A phenylalanine on a helix formed the hub of the site, with an arginine one turn away and a patch of leucine and isoleucine side chains nearby. The target was an integrase from Pseudomonadota, or possibly one domain of it, and the binder was an antibody Fv with a heavy chain (HC) and a light chain (LC).

Target sequence: MIRFGPHIRLTRRETERFKLITDLEPVGIRTLADLDAYIAQCKAHYWGVSRDTQFLHWLIDREYQKCRSAA

Starting design: VH: QVQLVQSGAEVKKPGSSVKVSCKASGGTFSKYLISWVRQAPGQGLEYLGYILALVDVTNYNEKFKGRVTITADKSTSTAYMELSSLRSEDTAVYYCARDGYIHKPDGYALDVWGQGTMVTVSS VL: DVVMTQSPLSLPVTLGQPASISCRSSQSLLDSDGDNYLNWFQQRPGQSPRRLIYKASNRDSGVPDRFSGSGSGTDFTLKISRVEAEDVGVYYCMQNRQMLLTFGQGTKLEIK

This is the structural model for those sequences.
């Protein structure tokens, strides 16, 4: 992700990957708090404790960490 | 309607490798978890591991870690399982099966199976 | 690893009579969502396995009503109310509570 002061912007690739993994496009992501809220929204949409749900949550977190590391 | 069609039977020598293919019919192959299960003659079912082709993520049964490699080709909707350093104990029917769909998680494990591929390891 | 133990391993049954297969897990399959992550499969001679029951008690589409699953936690049962000739084969329980899927040893159902 791209940082400029207290603000962020997801790259086109990052936006596409989140949409591919979650089927939910990240929109209006301007701060880390916006990104954290989007992640929470995705996990609330795919709520549960099953093996398959936890695997999807792990994938979402993996993409989030990649965005944080690329800053 | 999802179907999984596997490659034909193989006869291999000890110490060699085998690669079994599993072709899915359907438009969203990359979003299925594809799992591999084997069955030695007269024996039960044993889980090998899975792949999610969408993001190229795999997980393996520790018993086979180091000898099993699962891959996928999204362009042909095909998963592959390769087992190396073959032994006579690896003689089995190898199955691929659908383990679920990533955007509909919860509860549908191994609901569609391939026809199986017999792999015989003999001297 | 979750160890799955079936009994009996061999089950001869008279046509039209009930059959019952037990499956016990080394760990609870009941998760905090209230579901039991236990499945039953049928493998007819020369065929691939077919799933019959998921989440302990839910029949898959096209599975006859004579098949039922029950149990919770560590003890589960598959019942066939009236055995028919096409029911011959091997039955497996499988847990999917953990990432490493594990199966019972199988129960061979035969007509005597």

Nothing here was measured: the structures were predicted, and every binding outcome was inferred from them. Residues are numbered sequentially along each chain, not by an antibody scheme.

In the starting model, HC Leu33, Tyr50, Leu52 and Val57 surrounded that phenylalanine, target Phe55. The arginine, target Arg51, formed a salt bridge with HC Asp99 and hydrogen bonds with the backbone of LC Gln98 and Met99. Each variant was built on and compared with the best design so far, called the reference.

## Variant 1: HC Leu54Tyr

HC Leu54, in CDR-H2, rested against target Leu20. With tyrosine there, the design ranked far lower, and the edit was dropped. The variant could not be placed reliably on the target, so its contacts were unknown. A long ring with a polar tip may have been a poor match for this aliphatic patch.

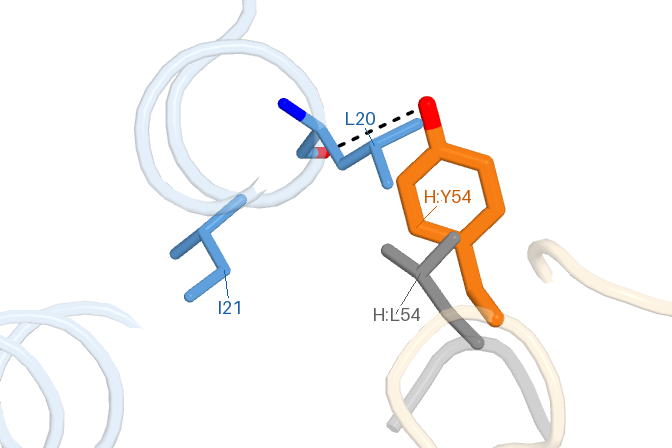
HC Leu54Tyr beside target Leu20 and Ile21, with the old side chain in gray, the new one in orange and target residues in blue. Each close-up shows one of several predicted models, with close polar atoms joined by dashes; the description keeps to bonds found in a majority of the models.

## Variant 2: HC His103Met

HC His103, in CDR-H3, hydrogen-bonded to the backbone of target Leu20 and Ile21 and lay against Ile21 and Asp23. The methionine variant was predicted to bind worse and was not kept. Its binding geometry was uncertain, but a methionine side chain cannot donate hydrogen bonds, which plausibly accounted for the loss.

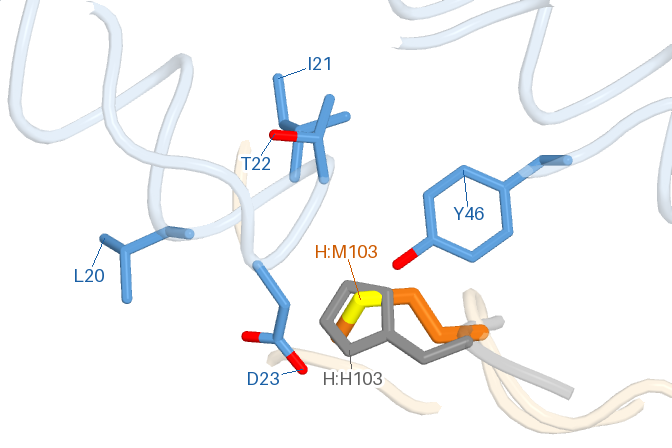
HC His103Met with target Leu20, Ile21, Asp23 and Tyr46.

## Variant 3: HC Lys104Leu + LC Asp33Glu

HC Lys104 had no consistent partner on the target, while LC Asp33, in CDR-L1, touched target Val49. Together, the edits outperformed the starting design in silico, and this variant became the reference.

HC Leu104 also lacked a steady contact, but the longer LC Glu33 reached target Trp47. Elsewhere, HC Asp99 no longer sat close to the like charge of target Asp52. Both the new packing and the reduced repulsion could have helped, and neither edit could be credited alone.

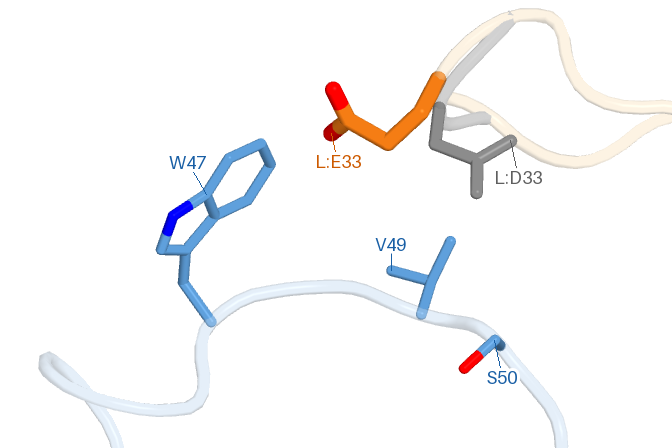
LC Asp33Glu with target Trp47, Val49 and Ser50.

## Variant 4: HC Val55Gln

HC Val55 made a hydrophobic contact with target Ile21. Glutamine was predicted to destabilize the complex severely, so valine stayed. No dependable arrangement of the complex emerged. An amide pressed against isoleucine would give up water without gaining a hydrogen bond, a likely cost here.

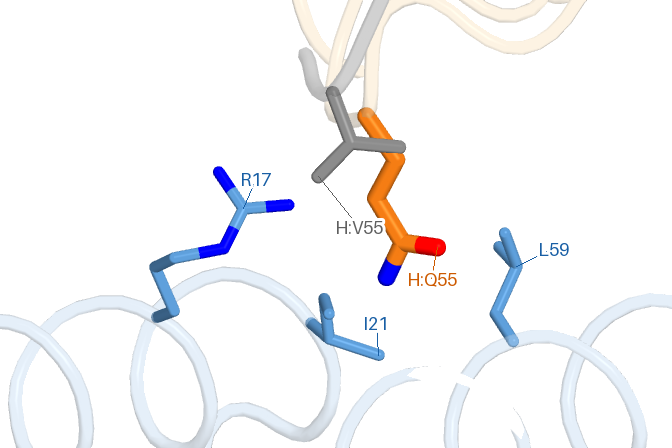
HC Val55Gln, laid onto the reference pose, with target Arg17, Ile21 and Leu59.

## Variant 5: HC Ile102Ser + LC Glu33Val

HC Ile102 only grazed target Ile21 and Leu56, and LC Glu33 lay against target Trp47. The variant ranked about level with the reference, which was retained.

HC Ser102 made no lasting contact, and LC Val33 still met Trp47, hinting that this contact did not need a charge. HC Tyr101 gained a hydrogen bond to the backbone of target Ile21 and packed against Leu56 and Leu59. These gains may have offset whatever the edits cost.

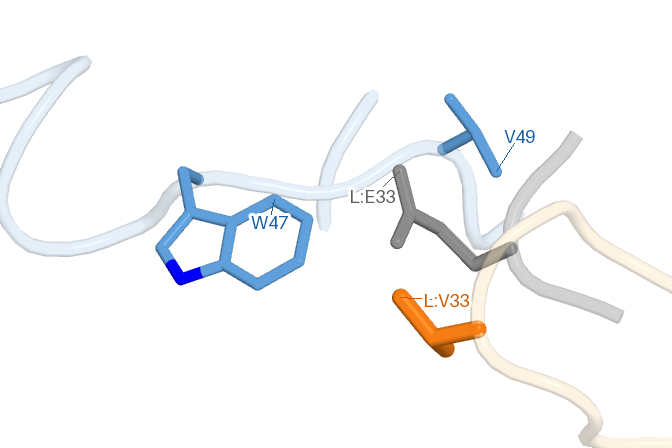
LC Glu33Val with target Trp47 and Val49.

## Variant 6: LC Met99Gln

LC Met99, in CDR-L3, touched target Arg51 and Phe55 and hydrogen-bonded to Arg51 through its backbone. Predicted binding hardly changed with glutamine, and the reference stood.

Glutamine kept both interactions with Arg51 but lost Phe55, while HC Val55 picked up target Leu59. A backbone bond can survive a change of side chain, which probably helped a flexible residue of similar length to substitute.

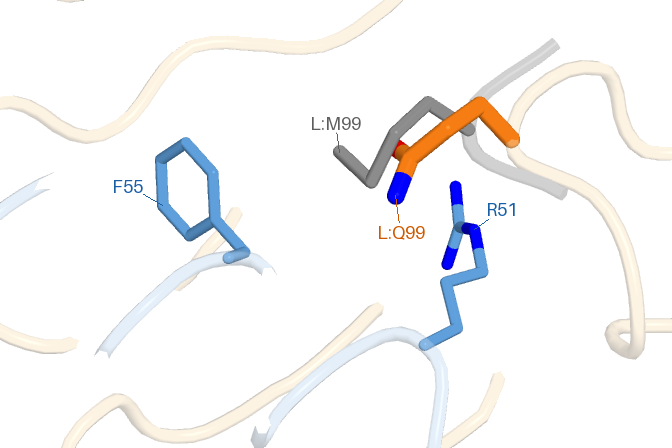
LC Met99Gln with target Arg51 and Phe55.

## Variant 7: HC Leu54Ile + LC Gln98Tyr

HC Leu54 contacted target Leu20, and the backbone of LC Gln98 hydrogen-bonded to target Arg51. This pair of edits underperformed in silico and was set aside.

HC Ile54 still reached Leu20, but LC Tyr98 merely brushed Arg51, without the hydrogen bond. That loss offered a plausible explanation, although the different branching of isoleucine could also have contributed.

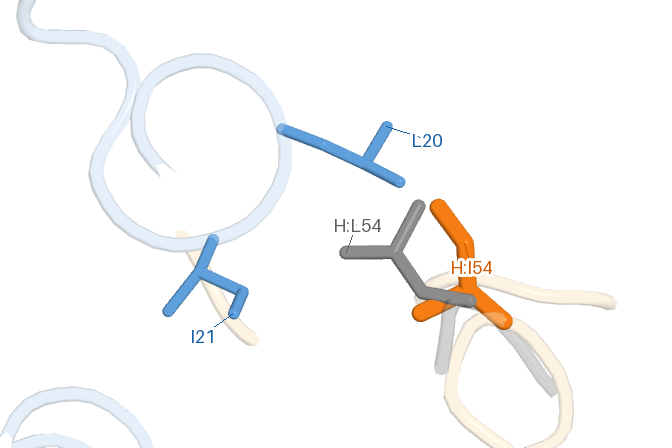
HC Leu54Ile with target Leu20 and Ile21.

## Variant 8: HC His103Tyr + LC Leu101Gln

In the reference, HC His103 hydrogen-bonded to target Asp23 and the Ile21 backbone, and nestled among those residues, Thr22 and Tyr46. LC Leu101 leaned on target Arg51. The variant was predicted to bind far worse and was discarded.

It yielded no trustworthy pose. Tyrosine may have been too large for the histidine's niche, or glutamine may have disturbed the packing around Arg51, and the two effects could not be separated.

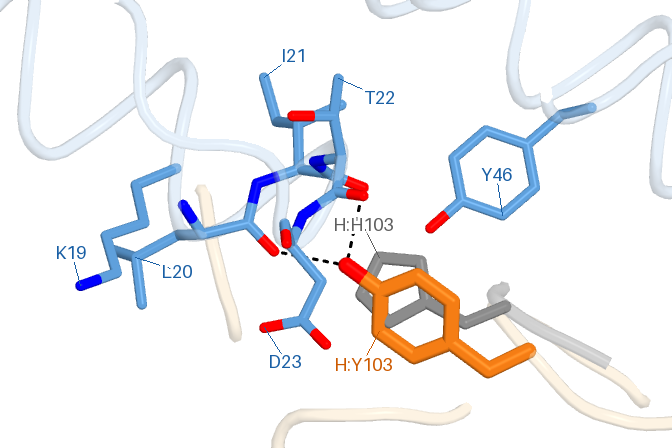
HC His103Tyr with target Ile21, Thr22, Asp23 and Tyr46.

## Variant 9: HC Ile102Trp

Tryptophan replaced HC Ile102, which was in glancing contact with target Ile21 and Leu56. The design ranked far lower, leaving the reference unchanged. Its placement was too uncertain to show contacts. Since a variant with serine here had been tolerated, bulk was the likelier problem: a light contact need not mean spare room.

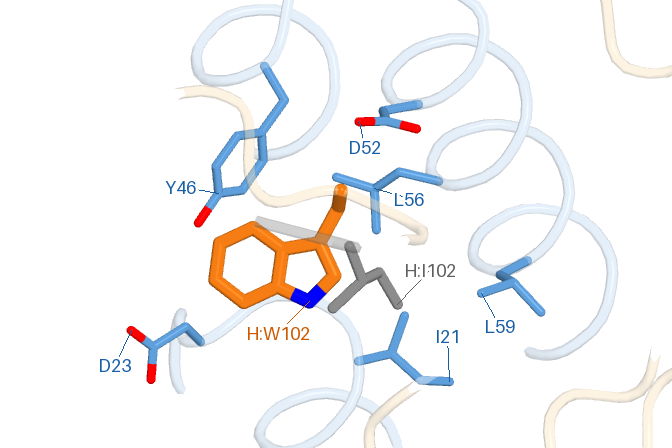
HC Ile102Trp with target Ile21, Asp52, Leu56 and Leu59.

## Variant 10: LC Asn96Glu + LC Gln98Trp

LC Asn96 just reached target Arg51, to which LC Gln98 made its backbone hydrogen bond. The edits were predicted to destabilize the complex greatly, and neither was carried forward.

LC Glu96 remained marginal and formed no salt bridge with the arginine, while LC Trp98 had no stable contact. The backbone bond from LC Met99 to Arg51 also vanished, as did the contact between HC Val57 and target Phe55. CDR-L3 may have shifted enough to loosen the center of the interface.

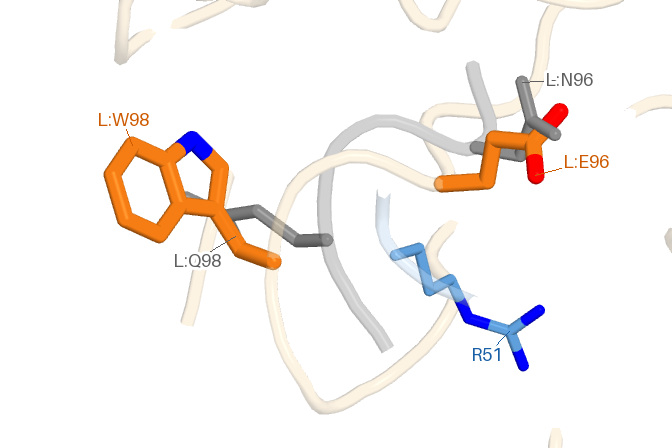
LC Asn96Glu + LC Gln98Trp with target Arg51.

## Variant 11: HC His103Lys

Lysine took the place of HC His103, the hydrogen-bonding partner of target Ile21 and Asp23. The variant was predicted to bind worse, and histidine remained.

Lysine formed a salt bridge with Asp23 and bonded to the backbone of target Leu20, and HC Leu52 gained target Leu59. However, the histidine's packing was gone, HC Val57 left target Phe55, and LC Asp31 and Tyr37 lost target Val49 and Ser50, respectively. The new charge pair apparently did not repay the poorer overall fit.

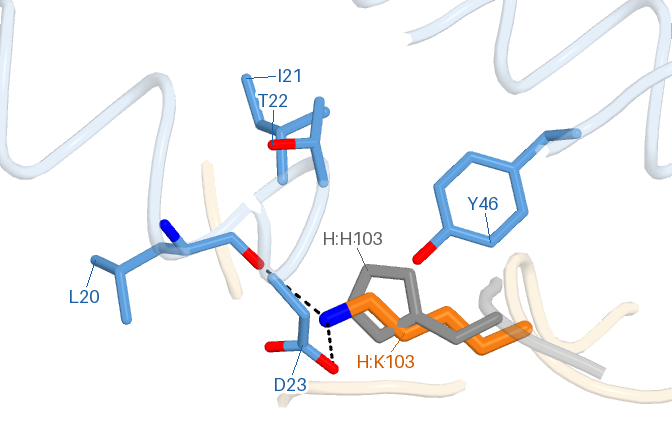
HC His103Lys with target Leu20, Ile21, Asp23 and Tyr46.

## Variant 12: HC Leu52Ile + HC His103Lys

HC Leu52 belonged to the cluster around target Phe55, and HC His103 held the target segment from Ile21 to Asp23. In silico, the combination underperformed by a wide margin and was rejected.

No reliable pose was found. The drop exceeded that for lysine alone, suggesting that isoleucine added a penalty in this background, perhaps because branching nearer the backbone fitted poorly against Phe55.

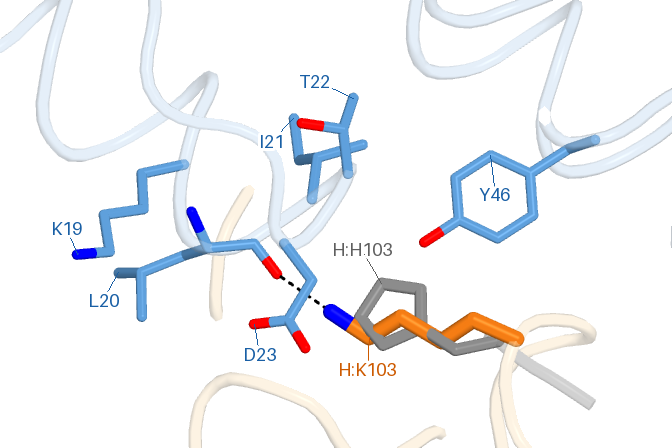
HC His103Lys with target Lys19 through Asp23 and Tyr46.

## Variant 13: HC Ile102Trp + HC Asp106Asn

Both original residues made only faint contacts, HC Ile102 with target Ile21 and Leu56, and HC Asp106 with target Ser50 and Asp52. The variant ranked far lower and was not adopted. Its contacts could not be established. Tryptophan alone had already caused a large drop, and removing the charge at HC position 106 evidently did not rescue it.

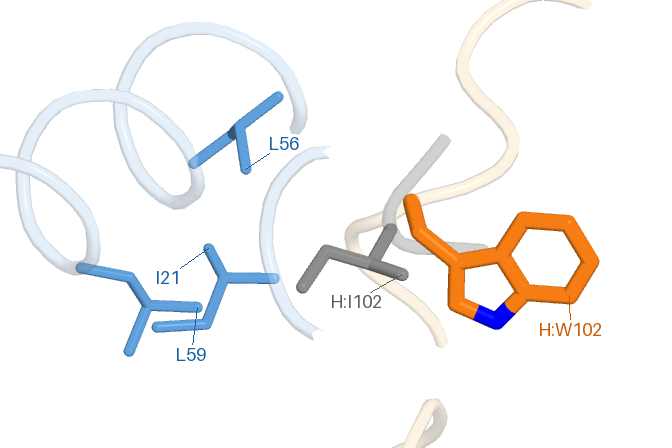
HC Ile102Trp with target Ile21, Leu56 and Leu59.

## Variant 14: HC Leu54Phe

This edit put a nonpolar ring where HC Leu54 met target Leu20. Predicted binding was far worse, so leucine was kept. The model settled on no credible placement. Because phenylalanine fared like tyrosine, the size or shape of the ring seemed a better explanation than tyrosine's hydroxyl.

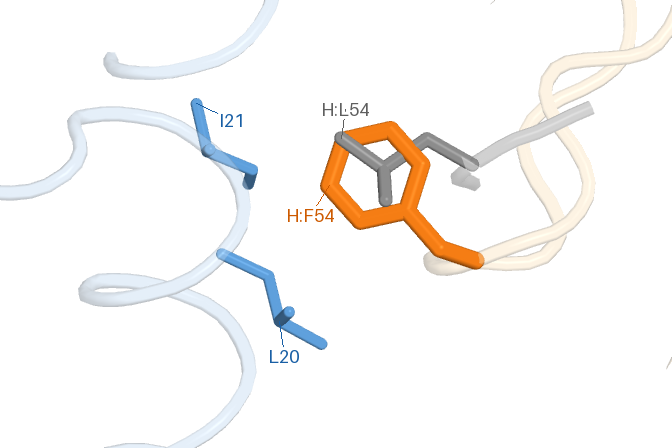
HC Leu54Phe with target Leu20 and Ile21.

## Variant 15: HC Tyr101Asn

HC Tyr101, in CDR-H3, made no persistent contact with the target in the reference. With asparagine the design ranked higher, and it became the new reference. Asparagine had no steady partner either, so the contacts did not explain the gain, though an effect on loop shape was possible.

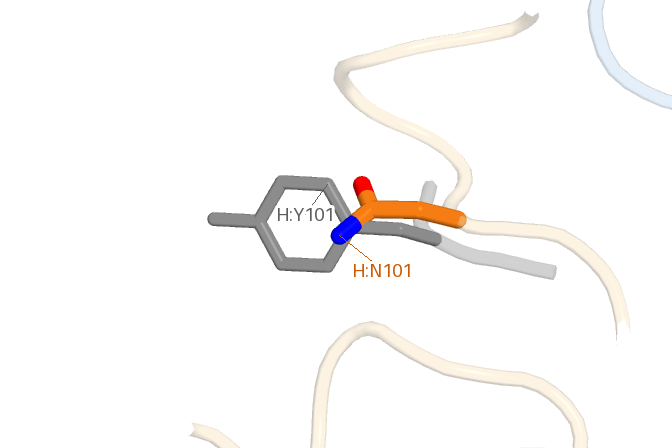
HC Tyr101Asn, with no target residue near enough to be drawn.

## Variant 16: HC Asp106Gly + HC Gly107Glu

HC Asp106 and Gly107 both skimmed target Asp52. The two edits were predicted to stabilize the complex and were carried into the reference.

HC Gly106 made a backbone hydrogen bond to Asp52, while HC Glu107 had no regular contact. Moving the negative charge along the loop may have eased repulsion, and a flexible glycine may have let the backbone approach. Neither edit was tested alone.

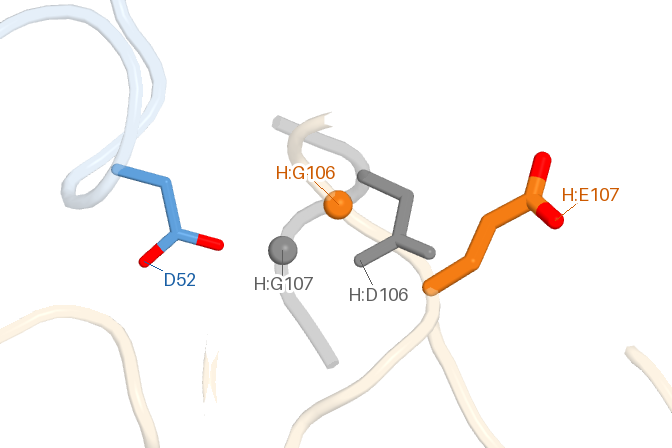
HC Asp106Gly + HC Gly107Glu with target Asp52.

## Variant 17: HC Leu33Pro + HC His103Ala

HC Leu33, in CDR-H1, pressed on target Phe55. HC His103 bonded to target Asp23 and the Ile21 backbone and touched Tyr46. The variant was predicted to bind far worse, and the reference held.

The resulting pose was unreliable. Alanine could not supply the histidine's side-chain bonds, and proline might have distorted the backbone beside Phe55, so either edit or both could have been responsible.

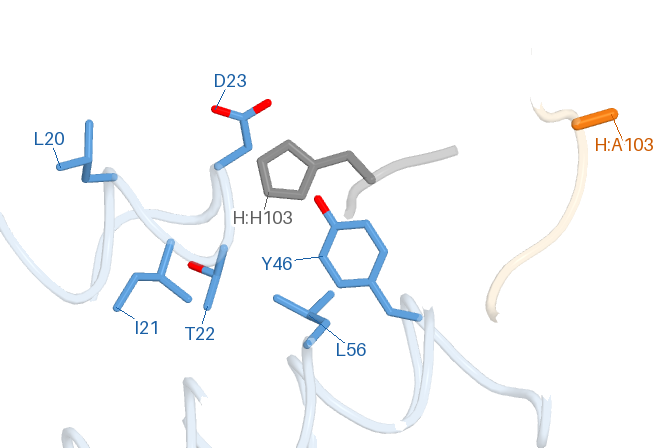
HC His103Ala, laid onto the reference pose, with target Ile21, Asp23 and Tyr46.

## The final design

Variant 16 was the best overall and ranked far higher than the start. It carried HC Tyr101Asn + HC Lys104Leu + HC Asp106Gly + HC Gly107Glu + LC Asp33Glu.

Final sequence: VH: QVQLVQSGAEVKKPGSSVKVSCKASGGTFSKYLISWVRQAPGQGLEYLGYILALVDVTNYNEKFKGRVTITADKSTSTAYMELSSLRSEDTAVYYCARDGNIHLPGEYALDVWGQGTMVTVSS VL: DVVMTQSPLSLPVTLGQPASISCRSSQSLLDSEGDNYLNWFQQRPGQSPRRLIYKASNRDSGVPDRFSGSGSGTDFTLKISRVEAEDVGVYYCMQNRQMLLTFGQGTKLEIK

Its interface was predicted with moderate confidence. In that model, HC Lys31 formed a salt bridge with target Asp23, HC Ile102 joined the cluster around target Phe55, and LC Glu33 lay against target Val49 instead of Trp47. The backbone bonds from CDR-L3 to target Arg51 were no longer evident.

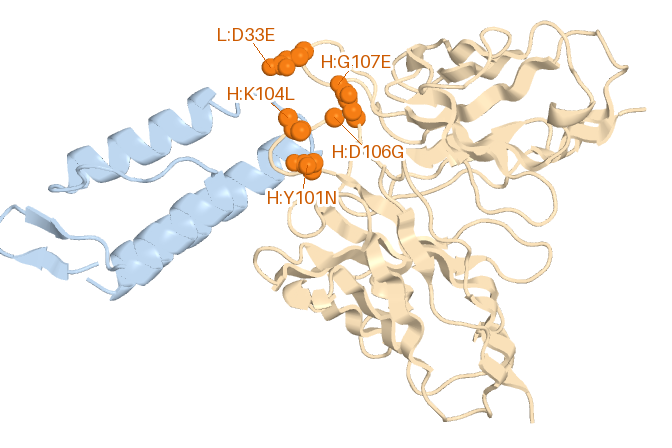
The whole final complex, with the target in pale blue, the binder in pale orange and side chains that differ from the start as orange spheres.

## What the predictions favored

The predictions favored hydrophobic packing around target Phe55, supplied by HC Leu33, Tyr50, Leu52, Val57 and Ile102, and modest aliphatic side chains at HC positions 54 and 55 against target Leu20 and Ile21. At HC position 103 they favored histidine, which combined hydrogen bonding with compact packing near target Asp23. Every variant that replaced it ranked lower.

Target Arg51 was paired with the acidic HC Asp99, which was never edited, and flanked by LC Met99, where glutamine was tolerated. LC Asp31, Glu33 and Tyr37 covered the target loop at Val49 and Ser50. Near target Asp52, the preferred design offered a glycine backbone in place of an acidic side chain.

The predictions argued against aromatic rings at HC position 54, glutamine at HC position 55 and tryptophan at HC position 102. On the weaker evidence of paired edits, they also disfavored aromatics at LC position 98 and isoleucine at HC position 52. They favored keeping the central contacts intact and adjusting the lightly engaged loop positions around them, mainly in CDR-H3.